Q: How does a nanobody grip a largely helical surface where charged and polar side chains sit among hydrophobic ones? The site belongs to a RidA family protein from Alphaproteobacteria.

Target: MSEAGRDRLRVTTGAPWEDLVAYRRAVRVGDQVFVAGTVAVDDAGQPFAPGDAGAQASRCLEIIAQALEKAGSHISHVVRTRLFVIDMSLETQRAVGQAHRKVFADFPPACSMIGVAALAGPDFIIEIEADAVIPPGA

Starting nanobody: QVQLQESGGGLVQPGGSLRLSCAASGFTLRYYTMRWYRQAPGEEREFVAFIILLFGTTNYADSVKGRFTISRDNGKNTLYLQMNSLKPEDTAVYFCVARFGSEPESWGQGTQVTVSS

Computed backbone of the complex, before any changes:
């Protein structure tokens, strides 16, 4: 894609916060897709499964997969995940790792798991961001 | 390699209903996203709905939301598209499509839906 004719596809969920702070669910540039940091929310935008790190991780990955589909990509195209967790206990590591493995066992990305002091609300244990590269012919 | 066969198309009056089926042959579809597309004569293919099999997550084009439902048969490799409140604008050949990895999308041959009085 040439610099002069560069197009960007932006995926929106319609959430008011997207316009308020100027972000999008995902941004695609050519074959690269960048999915915004994702916390576990249900379809009404409320926290999903408070207290359950594994369920929250799985929900984050579900939202990420949906965003990738809307960008013309697929969860198997993910090459990088970053997992930001509150409370890096062994229980949290196992639960989050198991959820991540369930999705990525056959196409593992480069992954970072990082303990953080806080997320954007008290009910969120984990936030996940993901980068994808769409392979040729996909 | 996934092979797809659509069925259930036909002629129906406006306001009517049809259920399309897509039989998939293959061992494991768990990583696949399954889609329905449609194509009216002389037009480009149009997205209708998808289901992400790993999560069960569904999504619909605005033009069919609330009228169409994508689902899968429990324990079988069959995908469905329930189409209610059909309009003449829904007239098209409907295609079932499977996507996973870097491989080209697998497409069925299509089934004709005609909404006409």
């Amino acid at each position: 894609m040439s610099e002069a004719g560069r197009d960007r596809l932006r995926v929106t969920t319609g959430a008011p916060w997207e316009d308020l702070v100027a972000y999008r669910r995902a941004v695609r540039v050519g074959d690269q897709v960048f999915v915004a940091g994702t916390v576990a929310v249900d379809d009404a935008g409320q926290p999903f499964a408070p207290g359950d790190a594994g369920a929250q991780a799985s929900r984050c990955l579900e939202i990420i997969a949906q965003a990738l589909e809307k960008a013309g990509s697929h969860i198997s195209h993910v090459v990088r995940t970053r997992l930001f967790v509150i409370d890096m206990s062994l229980e949290t590591q196992r639960a989050v790792g198991q959820a991540h493995r369930k999705v990525f066992a056959d196409f593992p990305p480069a992954c970072s798991m990082i303990g953080v002091a806080a997320l954007a609300g008290p009910d969120f244990i984990i936030e996940i961001e993901a980068d994808a590269v769409i392979p040729p012919g996909a | 390699q996934v092979q797809l066969q659509e069925s259930g198309g036909g002629l129906v009056q406006p306001g009517g209903s049809l259920r399309l089926s897509c039989a998939a042959s293959g061992f494991t579809l768990r990583y696949y996203t399954m889609r329905w597309y449609r194509q009216a004569p002389g037009e480009e293919r149009e997205f209708v709905a998808f289901i992400i099999l790993l999560f069960g997550t569904t999504n619909y084009a605005d033009s069919v939301k609330g009228r169409f439902t994508i689902s899968r048969d429990n324990g079988k490799n069959t995908l469905y598209l329930q189409m209610n409140s059909l309009k003449p604008e829904d007239t098209a050949v409907y295609f079932c499509v499977a996507r996973f990895g870097s491989e080209p999308e697998s497409w069925g041959q299509g089934t004709q839906v005609t909404v006409s009085s």

A: It must replace the hydrogen bonds that polar groups lose with water, while covering nonpolar patches. All structures and outcomes here are computed predictions, untested by experiment. Numbering is sequential along each chain, without an antibody scheme. Each candidate alters the baseline, the best nanobody so far.

Q: In the binder's CDR1, Tyr31 touches target Asp106 and Phe107 and hydrogen-bonds to Asp106 and His74. Is binding impaired by Y31M?

A: No, it's predicted to be preserved, and the baseline stays. Methionine keeps only the backbone bond to His74, suggesting the ring is dispensable.

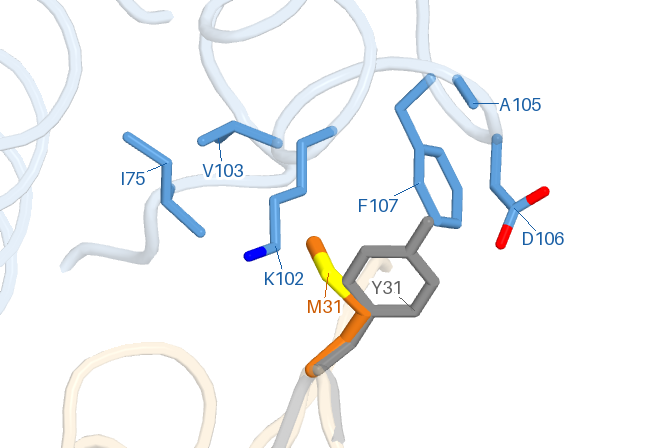
Y31M near target Asp106 and Phe107, with the old side chain gray, the new orange and target residues blue. Here and below, any dashes link polar atoms that lie close in one sampled model; the discussion ignores those that don't recur across predictions.

Q: Binder Thr57, in CDR2, hydrogen-bonds to target Glu62 and lies against it and Gln66. What does the pair Y31M/T57S do to engagement?

A: It's predicted to strengthen it, and both swaps enter the baseline. Since Y31M alone is neutral, serine seems responsible in this background, though its unchanged contacts don't explain why.

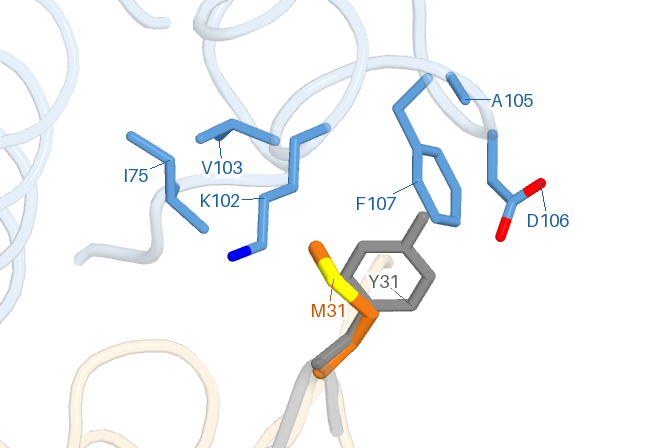
The Y31M swap of this pair, near target Asp106 and Phe107.

Q: Ser57 now holds that bond to target Glu62. If the baseline acquires S57G, which way does binding move?

A: Sharply downward, the prediction says. Glycine hardly reaches Glu62 or Gln66, although binder Phe50 gains contact with Gln66. Losing the hydroxyl and loosening the loop may both cost.

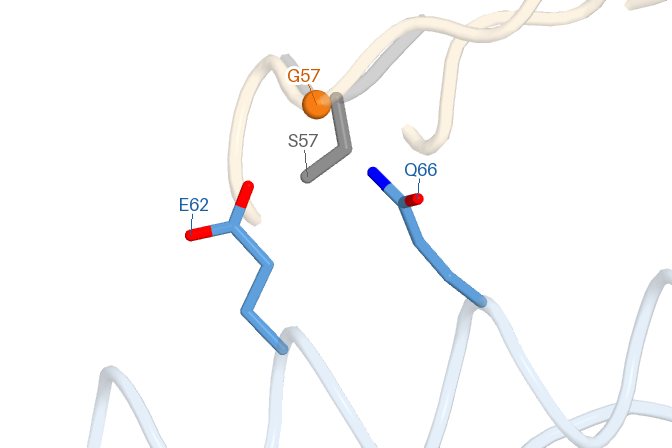
S57G beside target Glu62 and Gln66.

Q: Binder Thr33, in CDR1, rests against target Glu69 and hydrogen-bonds to it. Does T33K impair binding?

A: Yes, severely in the model, which finds no reliable pose. Lysine complements glutamate in charge but may be too long here.

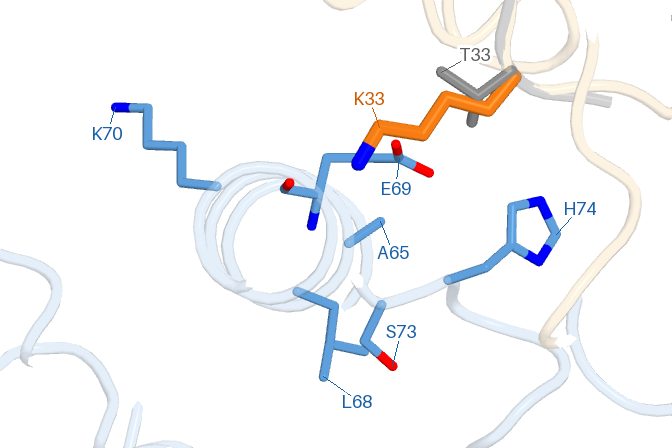
T33K laid onto the earlier pose, near target Ala65, Glu69 and His74.

Q: In CDR3, binder Arg99 bonds to the target's Gly72 backbone and touches Gly72 and His74. Predict the consequence of R99K.

A: Probably no change in engagement, so arginine stays. Lysine bonds to the target's Gly72 and Ser73 backbones, suggesting either long, positive donor can serve.

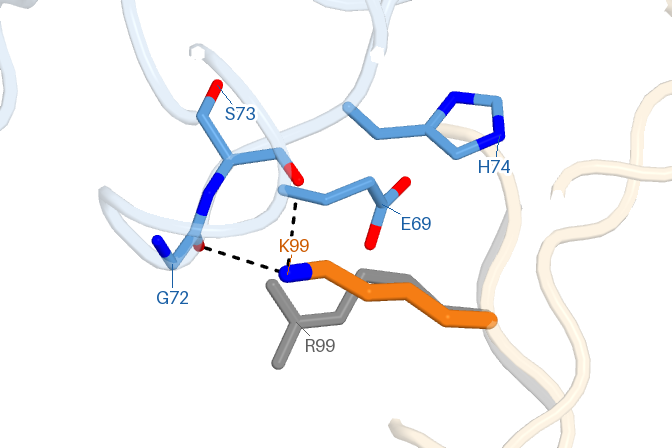
R99K near target Gly72, Ser73 and His74.

Q: Binder Phe55, in CDR2, covers target Leu61, Glu62, Ala65 and Val103. Where would F55A send binding?

A: Far down, by prediction, with no dependable placement. A methyl group presumably cannot cover this mostly hydrophobic patch.

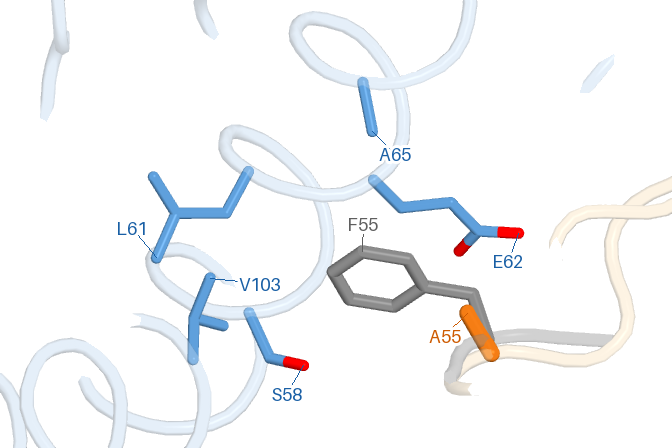
F55A laid onto the earlier pose, near target Leu61, Ala65 and Val103.

Q: Back at binder Ser57 and its bond to target Glu62, is binding hurt by S57N?

A: Yes, the predicted loss is large. Asparagine still touches Glu62 but bonds to Gln66 instead, which binder Phe50 also meets. The amide may be poorly placed to replace the hydroxyl.

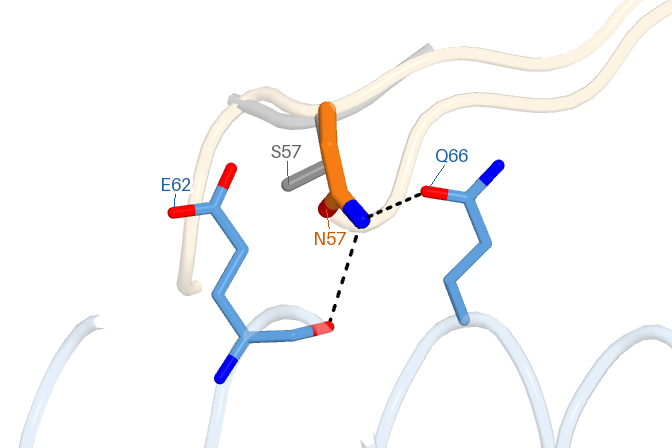
S57N beside target Glu62 and Gln66.

Q: Binder Phe100, in CDR3, leans on target Phe107. What should F100R do to engagement?

A: Weaker engagement is expected. Arginine only grazes target His74 and Ser76, perhaps bringing a charge to the interface without a partner.

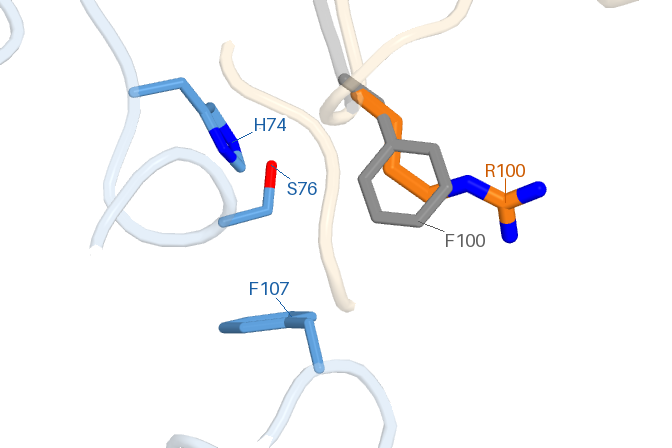
F100R near target His74, Ser76 and Phe107.

Q: Suppose S57F replaces the binder serine bonded to target Glu62. Which way does binding go?

A: Steeply downward in the model, and the pose is uncertain. The ring cannot make that hydrogen bond and probably crowds the helix.

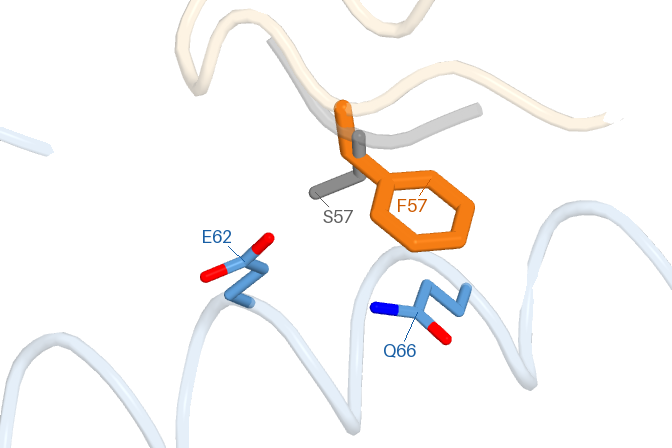
S57F beside target Glu62 and Gln66.

Q: Binder Phe100 still rests on target Phe107. Is binding impaired by F100T?

A: Not at all; it's predicted to be enhanced, and this candidate becomes the baseline. Threonine only brushes target His74, while binder Phe50 and the Thr58 backbone gain contacts with target Gln66. Binder Gly101 loses its bond to target Ser76, and binder Ser102 leaves target Pro135. A smaller residue may let the nanobody settle toward Gln66.

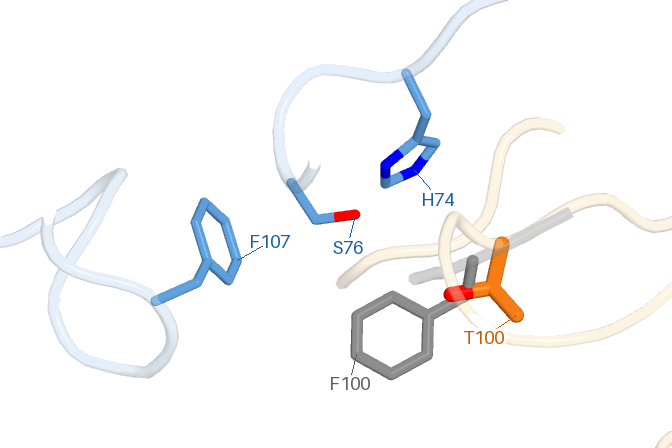
F100T near target His74, Ser76 and Phe107.

Q: Binder Arg99 now forms a salt bridge with target Glu69 and bonds to the Gly72 and Ser73 backbones. Predict the effect of R99D.

A: Probably much weaker engagement, with no trustworthy pose. Aspartate likely repels Glu69 and cannot donate hydrogen bonds to backbone carbonyls.

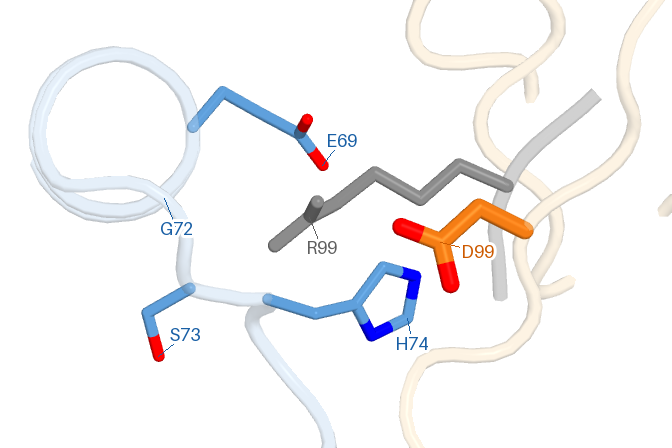
R99D near target Glu69, Gly72 and Ser73.

Q: In CDR2, binder Ile52 lies across target Ala65, Gln66 and Glu69, while binder Ser57 now bonds to both Glu62 and Gln66. Where would I52F/S57T take binding?

A: A long way down, in the prediction, with no clear pose. The ring may overcrowd the helix, but the two swaps' effects can't be separated.

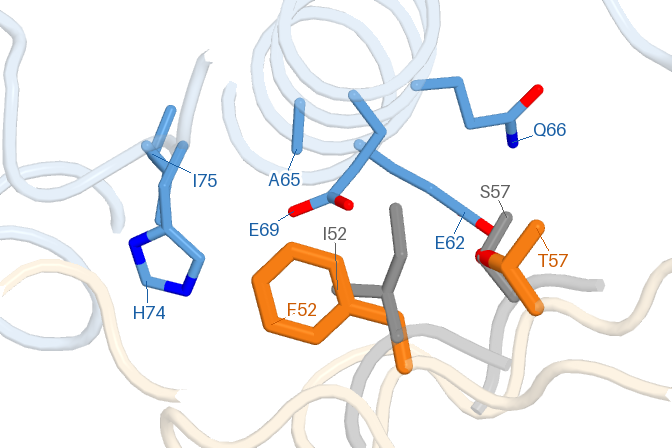
I52F/S57T near target Glu62, Ala65, Gln66 and Glu69.

Q: Binder Asn59, in CDR2, skims target Gln66 and Lys70, and binder Arg99 holds Glu69, Gly72 and Ser73. Does N59T/R99K impair binding?

A: Yes, as modelled. Thr59 remains peripheral, and Lys99 keeps the backbone bonds without the salt bridge. Binder Gly101 regains target Ser76, but binder Phe50, Ser57 and Thr58 lose their links to Gln66. Those losses may explain the decline, though neither swap can be blamed alone.

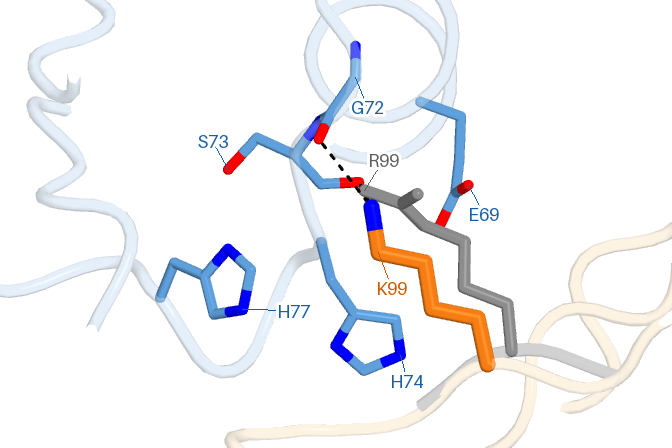
The R99K swap of this pair, near target Glu69, Gly72 and Ser73.

Q: With binder Ile52 against target Ala65, Gln66 and Glu69, what follows from I52K?

A: Far weaker predicted engagement, and no settled pose. Despite the nearby glutamate, this spot seems to suit compact nonpolar packing rather than a buried charge.

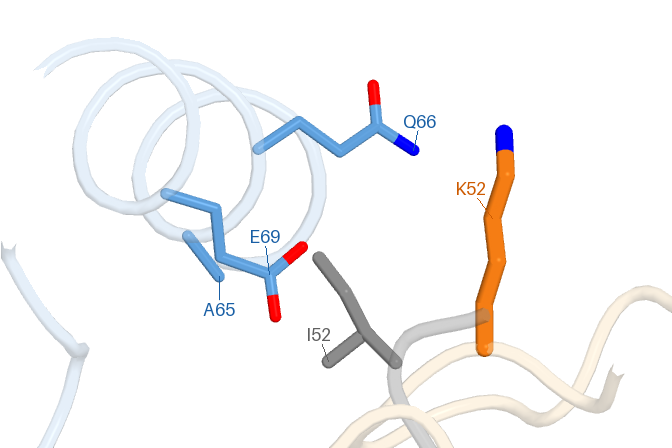
I52K near target Ala65, Gln66 and Glu69.

Q: If S57L replaces the binder serine linking target Glu62 and Gln66, how does binding shift?

A: It's expected to fall heavily, and the model cannot place the candidate reliably. Leucine adds bulk without a hydroxyl, probably a poor match for those polar partners.

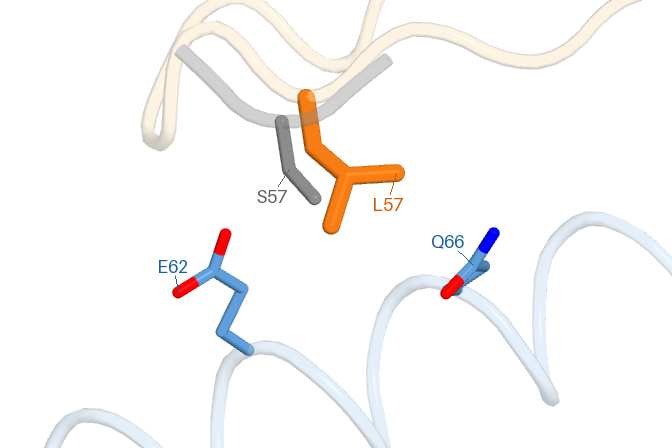
S57L beside target Glu62 and Gln66.

Q: Binder Arg35, in CDR1, forms a salt bridge with target Glu69 and bonds to its backbone. Is binding impaired by R35Y?

A: No, predicted binding improves, and the swap joins the baseline. Tyrosine hydrogen-bonds to Glu69. With binder Arg99 already pairing with that glutamate, a neutral donor may suit better than a second positive charge.

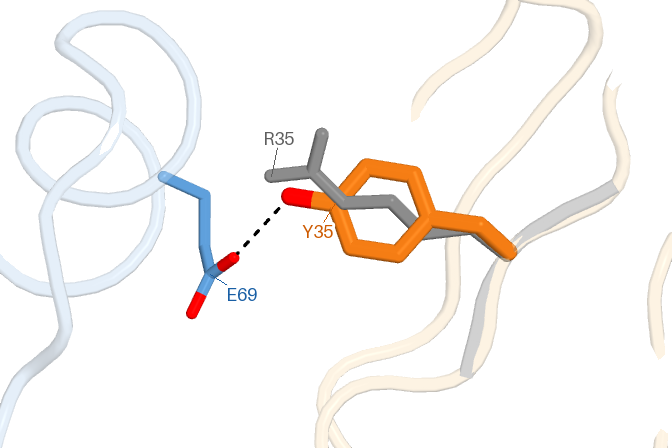
R35Y beside target Glu69.

Q: Binder Leu54, in CDR2, touches target Val103. Predict what L54W does to engagement.

A: It probably weakens it. Tryptophan meets target His74 and Ile75 instead. Binder Thr100 gains a backbone bond to target Ser76, while binder Arg99 loses its bond to Gly72. The larger ring may not fit beside Val103.

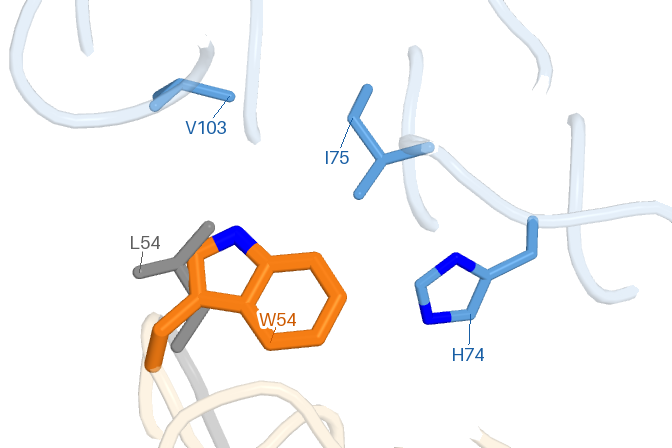
L54W near target His74, Ile75 and Val103.

Q: Which candidate comes out best overall?

A: The one carrying Y31M/R35Y/T57S/F100T, which has a confidently modelled interface and is predicted to bind far better than the start.

Final nanobody: QVQLQESGGGLVQPGGSLRLSCAASGFTLRMYTMYWYRQAPGEEREFVAFIILLFGSTNYADSVKGRFTISRDNGKNTLYLQMNSLKPEDTAVYFCVARTGSEPESWGQGTQVTVSS

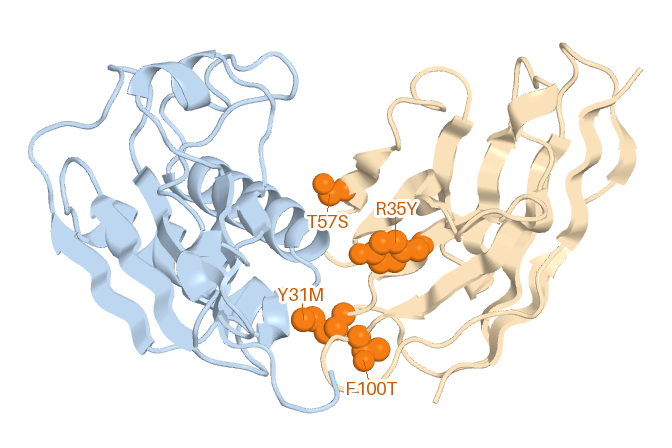
The final complex, with the target pale blue, the binder pale orange and the changed side chains as orange spheres.

Q: What does this target want from a binder?

A: The predictions favor a fitted hydrophobic CDR2: Phe55 over the target's Leu61, Ala65 and Val103, Leu54 beside Val103, and Ile52 and Phe50 along Gln66 and Glu69. Binder position 57 does best with serine's small hydroxyl, which reaches Glu62 and Gln66.

Around target Glu69, they favor neutral donors at binder positions 33 and 35, threonine and tyrosine, plus a positive Arg99 that also bonds to the Gly72 and Ser73 loop. Binder position 31 tolerates methionine and position 100 prefers threonine, both bonding to target His74 through their backbones.

They disfavor shrinking binder Phe55 to alanine, tryptophan at 54, lysine at 33 or 52, arginine at 100, an acid at 99, and losing the hydroxyl at 57. A nearby glutamate is not reason enough to add a positive charge, because the side chain also has to fit.